Refining a minibinder against adenylate cyclase

A tryptophan marks this site on adenylate cyclase, sitting at the end of a strand between a valine-rich stretch and a helix that presents asparagine, serine and arginine.

The target sequence, which may be one domain of the enzyme, was: MSFTSLLSSSPPQIISEDQFRQLEKIKTIGSTYMAASGLNDSTYDKEGRSHIRALADYAMRLMDQMKYINEHSFNNFKMKIGLNMGPVVAGVIGARKPQYDIWGNTVNVASRMDSTGVPERIQVTSDLYNVLNSYNYTLECRGLVKVKGKGEMQTYFLTGGPPSS

The 90-residue starting minibinder was: MSEKQRRVRELAEELVEEYSKDLGEDADFEDYFDFRNNLIWEQQKKDPMVVVAILKLTSGYLDGDDDDDDDLRLLELFASKDKDNAVLFI

Structure prediction before any mutation:
């Protein structure tokens, strides 16, 4: 089983679960995988920010799934995940199989959180850290990361959800 | 190809060339990805046909498919009214 094959099957299966209904899979470019949350009025939670939390939970679920797969298939795939939040332009593209696509600098920065990330880690921007930290997610400060064309950015690693209570 | 389609394609070509002028000799996938996303962000309030043409012009580097007008059809276009969509990239 190849890593590319995994990205075409496991993330789509997981994203269809009811707890992730606020997320949409984005039309892929090359061997990347993108998802976004809150793209519709019905999935956007301005006050509770549940769509932001659902995306963070999904990222951690994907990491857990990769660990499970490695253990049961004698593979050692190492995934990097980048997260960001902010305004986007979105569209529904395609006649036979409509898919979401998204654009704007928020997407560019999310891509950079992935590309400058660390294997097996979920890198998030400071704006996203502020939201997740306020909901008692566990995050670790990474520090300043040089991002080509955007200067230095303070980033964090998402390491866990809120403590059970 | 209709006259409107031709004019839209010509405008999209002009915009892509204009926005890509600042790409240096070291430009990579991320540079190209960024300029495409920024261009569409700037054009989204204008003509959806221009956005589709830009998508066609900038998507060829991904799969080499050069003849799929019917498959690249914009059904809806909307901008986030709120600032806090979350985005995941792998």
């Amino acid at each position: 089983m190849s890593f590319t094959s995994l990205l075409s099957s496991s993330p789509p299966q997981i994203i269809s679960e009811d707890q992730f209904r606020q997320l949409e899979k984005i039309k892929t470019i090359g061997s990347t995988y993108m998802a976004a949350s809150g793209l519709n009025d019905s999935t956007y939670d301005k006050e509770g920010r549940s769509h932001i939390r659902a995306l963070a939970d999904y990222a951690m679920r994907l990491m857990d799934q990769m660990k499970y797969i490695n253990e049961h298939s004698f593979n050692n795939f190492k995934m990097k995940i980048g997260l960001n939040m902010g305004p986007v332009v979105a569209g529904v593209i395609g006649a036979r199989k409509p898919q979401y696509d998204i654009w704007g600098n928020t997407v560019n920065v999310a891509s950079r959180m992935d590309s400058t990330g660390v294997p097996e880690r979920i890198q998030v921007t400071s704006d996203l850290y502020n939201v997740l930290n306020s909901y008692n997610y566990t995050l670790e400060c990474r520090g300043l990361v040089k991002v080509k064309g955007k200067g230095e950015m303070q980033t964090y690693f998402l390491t866990g959800g809120p403590p059970s209570s | 190809m209709s006259e409107k389609q031709r004019r839209v394609r010509e405008l999209a070509e002009e915009l892509v060339e204009e926005y890509s002028k600042d790409l240096g000799e070291d430009a990579d996938f991320e540079d190209y990805f960024d300029f495409r996303n920024n261009l569409i962000w700037e054009q989204q309030k204008k003509d959806p046909m221009v956005v589709v043409a830009i998508l066609k012009l900038t998507s060829g580097y991904l799969d080499g498919d050069d003849d799929d007008d019917d498959d690249l059809r914009l059904l809806e276009l909307f901008a986030s009214k709120d600032k806090d969509n979350a985005v995941l990239f792998i």

All structures, and every judgment of whether binding rose, fell or held, were computed rather than measured. Each variant was made from the best design so far, called the baseline, and compared with it.

At the start, the binder's second helix lay across that tryptophan, target Trp103, and reached target Asn108 and Arg112. The binder's first strand paired with target Ala90 and Val92, while its second strand ran between the target strands carrying Tyr33 and Gly82.

The first variant combined N37Q and F89Y, and it scored below the baseline. In the second helix, binder Asn37 had hydrogen-bonded to target Asn108; the longer glutamine only rested against it, and binder Asn38 lost its bond to the same residue. In the second strand, binder Tyr89 kept the phenylalanine's contacts, though its hydroxyl may have been costly to bury. Either substitution could have been responsible.

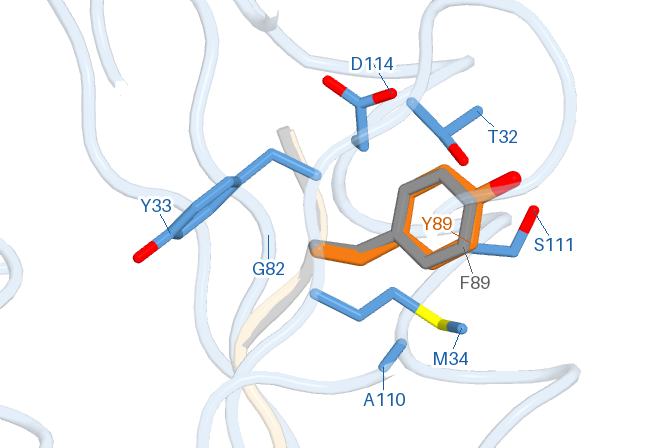
F89Y is shown near target Met34, Ala110 and Asp114, with the old side chain gray, the new one orange and target residues blue. Dashes in these pictures mark polar contacts in a single prediction; the description keeps to bonds found in a majority of the models.

Pairing E30I with N37L was predicted to be severely damaging. Binder Glu30, also in the second helix, had formed a salt bridge with target Arg112 and a hydrogen bond with target Ser115. Hydrocarbon side chains could replace neither these bonds nor that of binder Asn37. This was a plausible cause, but the variant could not be placed reliably on the target, so its contacts were unknown.

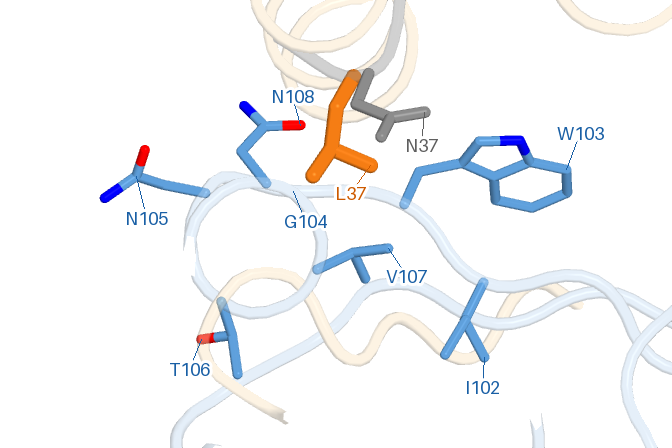
N37L is overlaid on the earlier pose, beside target Trp103, Gly104 and Asn108.

K83L, in the loop between the binder's strands, was predicted to be tolerated, scoring about level with the baseline. A backbone hydrogen bond to target Gly86 gave way to leucine packing against target Tyr44, apparently an even exchange. The substitution was not kept.

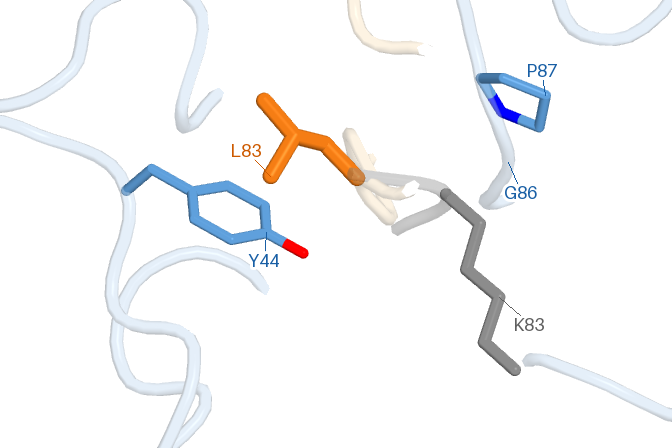
K83L is shown with target Tyr44, Gly86 and Pro87.

With W41L and K83S, predicted affinity fell sharply, and no dependable bound structure emerged. Binder Trp41 had extended from the second helix across target Pro87, Val88, Val89 and Gly104. Leucine probably could not cover so broad a surface, although the serine in the loop may have added to the loss.

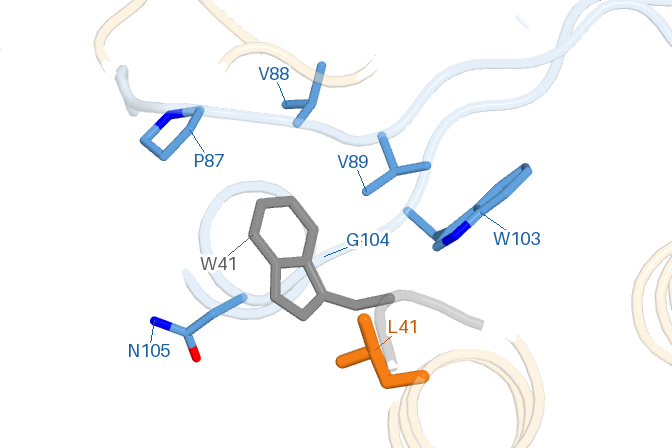
W41L is shown against target Pro87, Val88, Val89 and Gly104.

The variant carrying W41L and L77Q was expected to be a weaker binder. Binder Leu41 retained only target Gly104 from the tryptophan's patch, while Gln77, in the binder's first strand, still touched target Val89. Binder Glu30 also lost its salt bridge and hydrogen bond. Both W41L results suggested that the large ring mattered, though neither tested it alone.

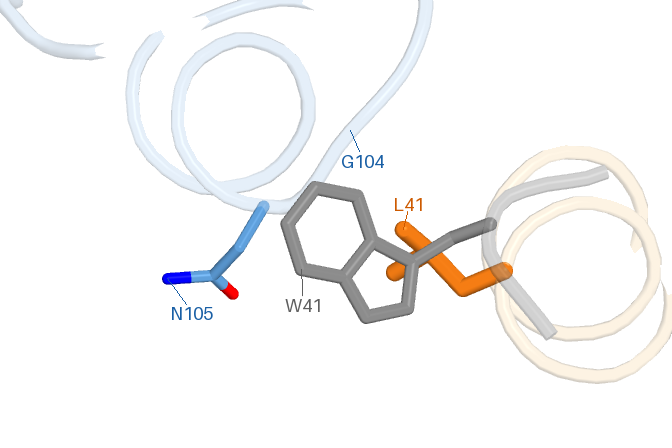
W41L is shown near target Gly104 and Asn105, with the old binder overlaid on the new pose.

Together, F33D, L72A, L77V and F89Q scored below the baseline. In the second helix, binder Phe33 had covered target Ile29, Val107 and Ser111, whereas aspartate only grazed target Asn108. Binder Ala72 lost hold of target Ile93, binder Val77 scarcely reached target Val89, and binder Gln89 gave up target Thr32, Met34 and Ala110. Nonpolar packing thinned at every substituted position, so no single loss could be blamed.

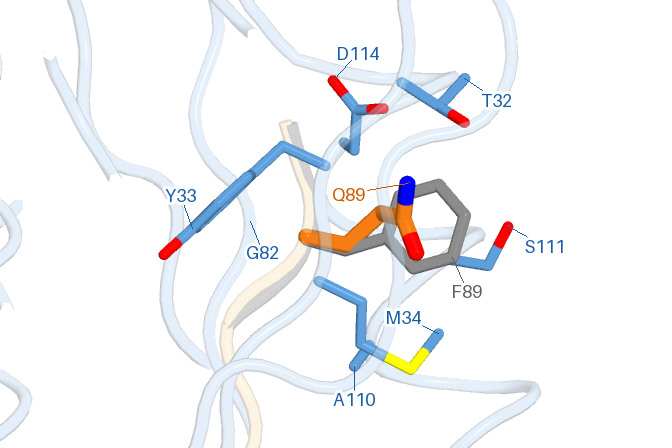
F89Q is shown among target Thr32, Met34, Ser111 and Asp114.

N85P, just before the binder's second strand, was predicted to be advantageous. The asparagine had hydrogen-bonded to the backbone of target Ser37 and Gly38. Proline traded those bonds for packing against target Leu39, while keeping contact with target Val88 and the backbone bond to target Gly86. Its ring restricts backbone rotation and may have steadied the loop in its bound shape. This variant became the baseline.

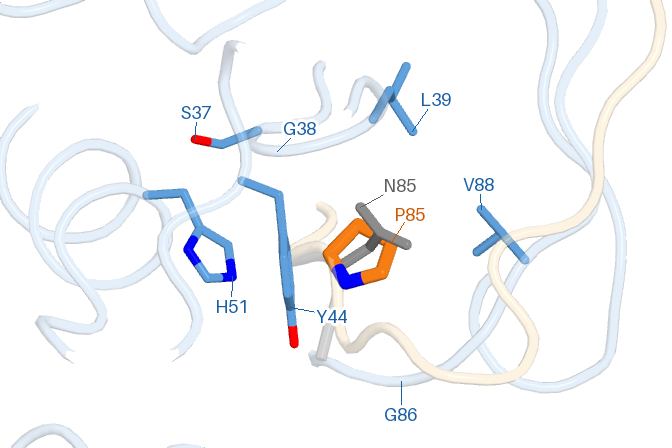
N85P is shown with target Ser37, Gly38, Leu39 and Val88.

Predicted affinity fell when E30I was combined with S80Y. In the loop after the first strand, binder Tyr80 gained contacts with target Leu39 and Ala90. Binder Ile30 still lay against target Arg112, but without the salt bridge or the bond to target Ser115. Although binder Asp31 picked up a salt bridge to the arginine, the polar losses may have outweighed these gains. The baseline stood.

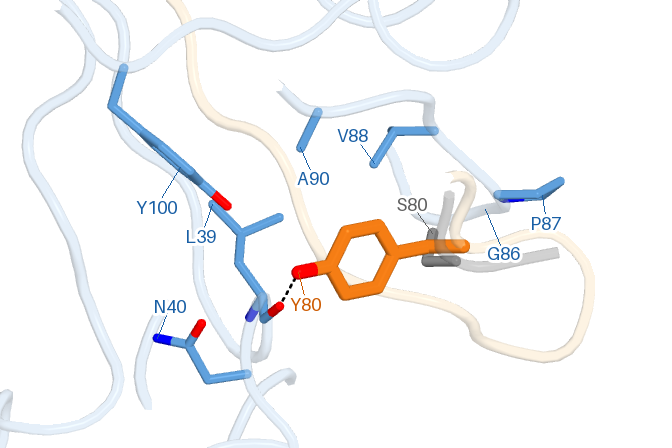
S80Y is shown beside target Leu39, Val88 and Ala90.

A variant with I40V and D67Y scored above the baseline, and both substitutions were carried forward. In the second helix, the smaller binder Val40 preserved the contact with target Trp103. Binder Asp67, in a loop, had lacked a stable partner, whereas tyrosine reached target Lys27 and formed a hydrogen bond. That added reach was a possible explanation, but its effect was not separated from the valine's.

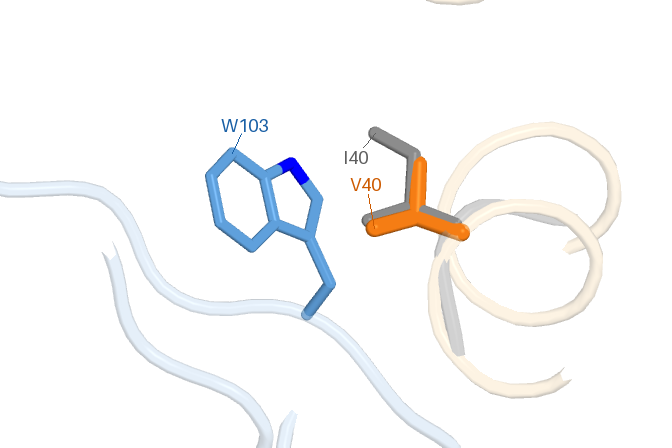
I40V is shown against target Trp103.

E76D left predicted affinity essentially unchanged and was not adopted. In the binder's first strand, both residues lay against target Val92 and hydrogen-bonded to it through the backbone. Such pairing depends little on side-chain length, which probably explained the tolerance.

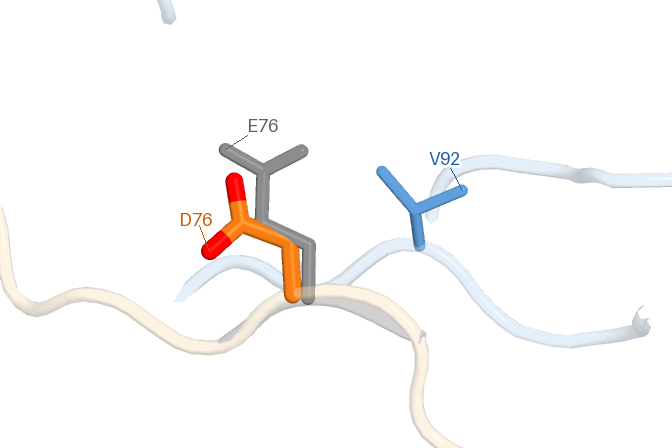
E76D is shown next to target Val92.

R73Y, A79L, D84H and I90L made the design much less likely to bind, by the model. In the baseline, binder Ile90 had nestled among target Phe3, Leu7, Tyr33, Met79 and Ile81. Binder Arg73 and Asp84 had made backbone hydrogen bonds from loops, and binder Ala79 had only brushed the target. Altered branching at the terminus or extra bulk elsewhere might have disturbed the fit, but without a reliable complex the cause remained open.

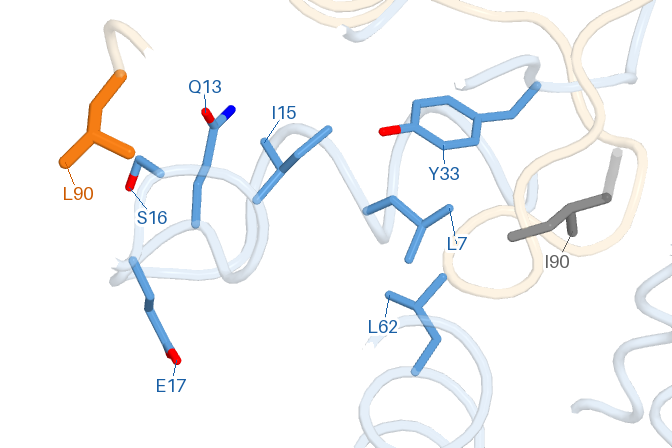
I90L is overlaid on the earlier pose, near target Leu7, Tyr33 and Leu62.

F33L with the reversion Y67D was predicted to be damaging. Binder Leu33 only skimmed target Asn108 and Ser111, leaving the nonpolar target residues Ile29 and Val107, and binder Asp67 lost the bond to target Lys27. As with F33D, the result was consistent with a preference for an aromatic ring, although the reversion could also have accounted for it.

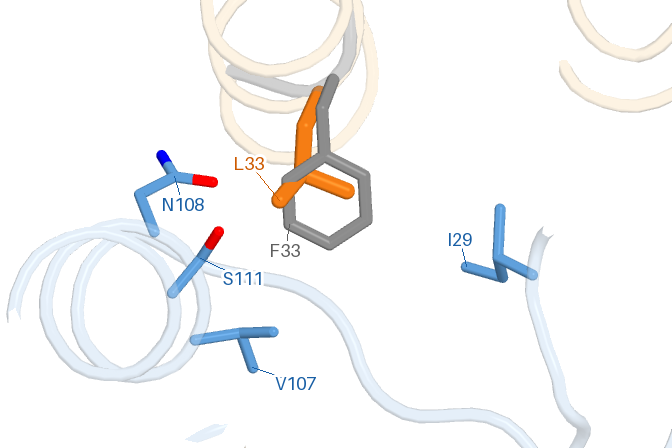
F33L is shown with target Ile29, Val107, Asn108 and Ser111.

Predicted affinity rose with N38D, V52E, D70E and L75F, which all entered the baseline. In the first strand, binder Phe75 kept the pairing with target Val92 and lay over target Gly94 and Ala95 instead of Pro98, a sparse surface that could suit a flat ring. Binder Asp38 preserved the hydrogen bond to target Asn108, binder Glu70 just reached target Arg96, and binder Glu52 made no lasting contact. The gain could be assigned only to the group.

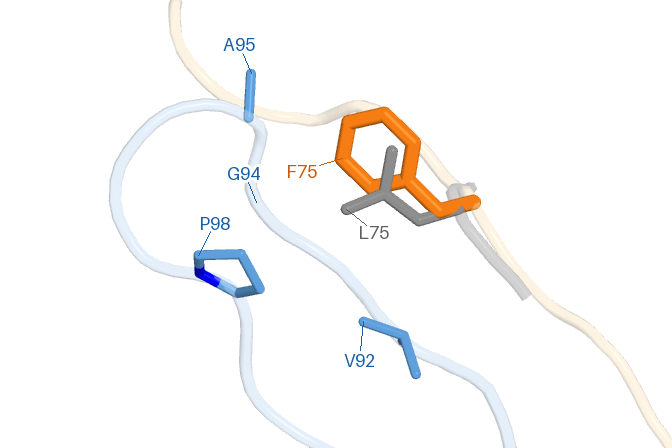
L75F is shown beside target Val92, Gly94, Ala95 and Pro98.

The combination of R36P and L77E scored far below the baseline. Binder Arg36 had sat near the like charge of target Lys27; proline removed that repulsion, but it lacks the backbone amide hydrogen that a helix normally needs. Binder Glu77 brought a charge to the nonpolar target Val89 and made only glancing contact where leucine had packed. Helix strain, lost packing or both could have been responsible.

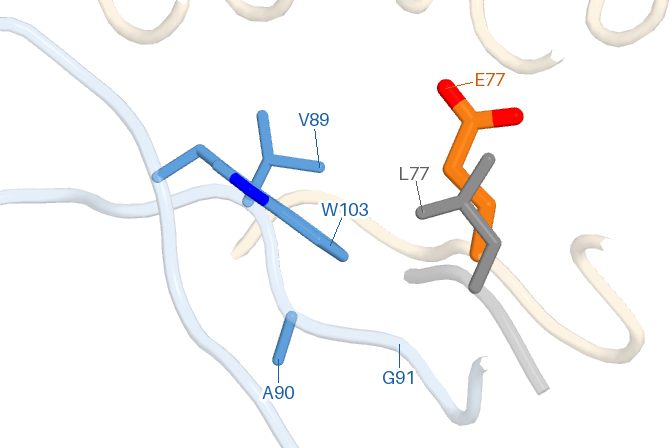
L77E is shown near target Val89, Ala90, Gly91 and Trp103.

The variant with F29Y and D84W was expected to be a stronger binder, and it became the baseline. Binder Tyr29, like the phenylalanine, hardly met target Ile29. In the loop between the strands, binder Trp84 kept the backbone bonds to target Tyr44 and His51 and extended its packing from target Met85 and Gly86 to Pro87 and Asp127. Binder Asp63 also gained a salt bridge with target Lys27. The broader packing was a reasonable explanation, though the tryptophan was not tested alone.

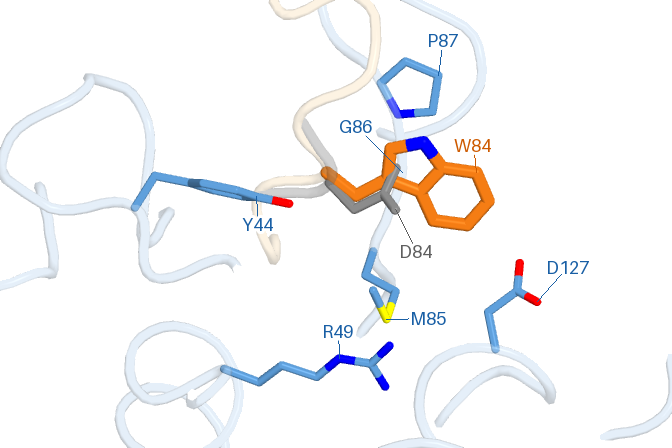
D84W is shown with target Tyr44, Met85, Pro87 and Asp127.

This design was the best overall and scored far above the start. It carried F29Y, N38D, I40V, V52E, D67Y, D70E, L75F, D84W and N85P.

Its sequence was: MSEKQRRVRELAEELVEEYSKDLGEDADYEDYFDFRNDLVWEQQKKDPMVVEAILKLTSGYLDGDDYDDEDLRLFELFASKDKWPAVLFI

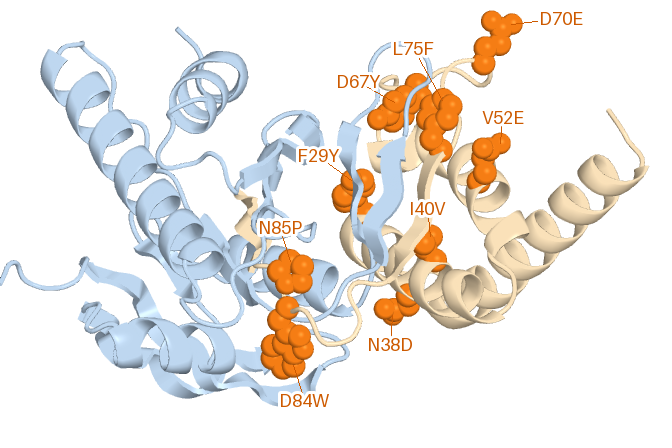
The final complex is shown with the target pale blue, the binder pale orange and the side chains that differ from the start as orange spheres.

Overall, the predictions favored a binder that paired its backbone with the target's strands and covered the adjoining surface with nonpolar side chains. On the binder, these included aromatic rings at positions 33, 41 and 89, leucine at 77 facing target Val89, and Leu88 and Ile90 near target Tyr33. The target helix was best met by polar groups, with binder Glu30 opposite target Arg112 and binder Asn37 and Asp38 bonded to target Asn108. Proline was favored at binder position 85, as were variants with larger rings at 75 and 84, though only the proline's benefit was isolated. The predictions disfavored variants that shrank the aromatic anchors, replaced the helix's polar contacts with hydrocarbon, or combined a proline within that helix with a charge against target Val89.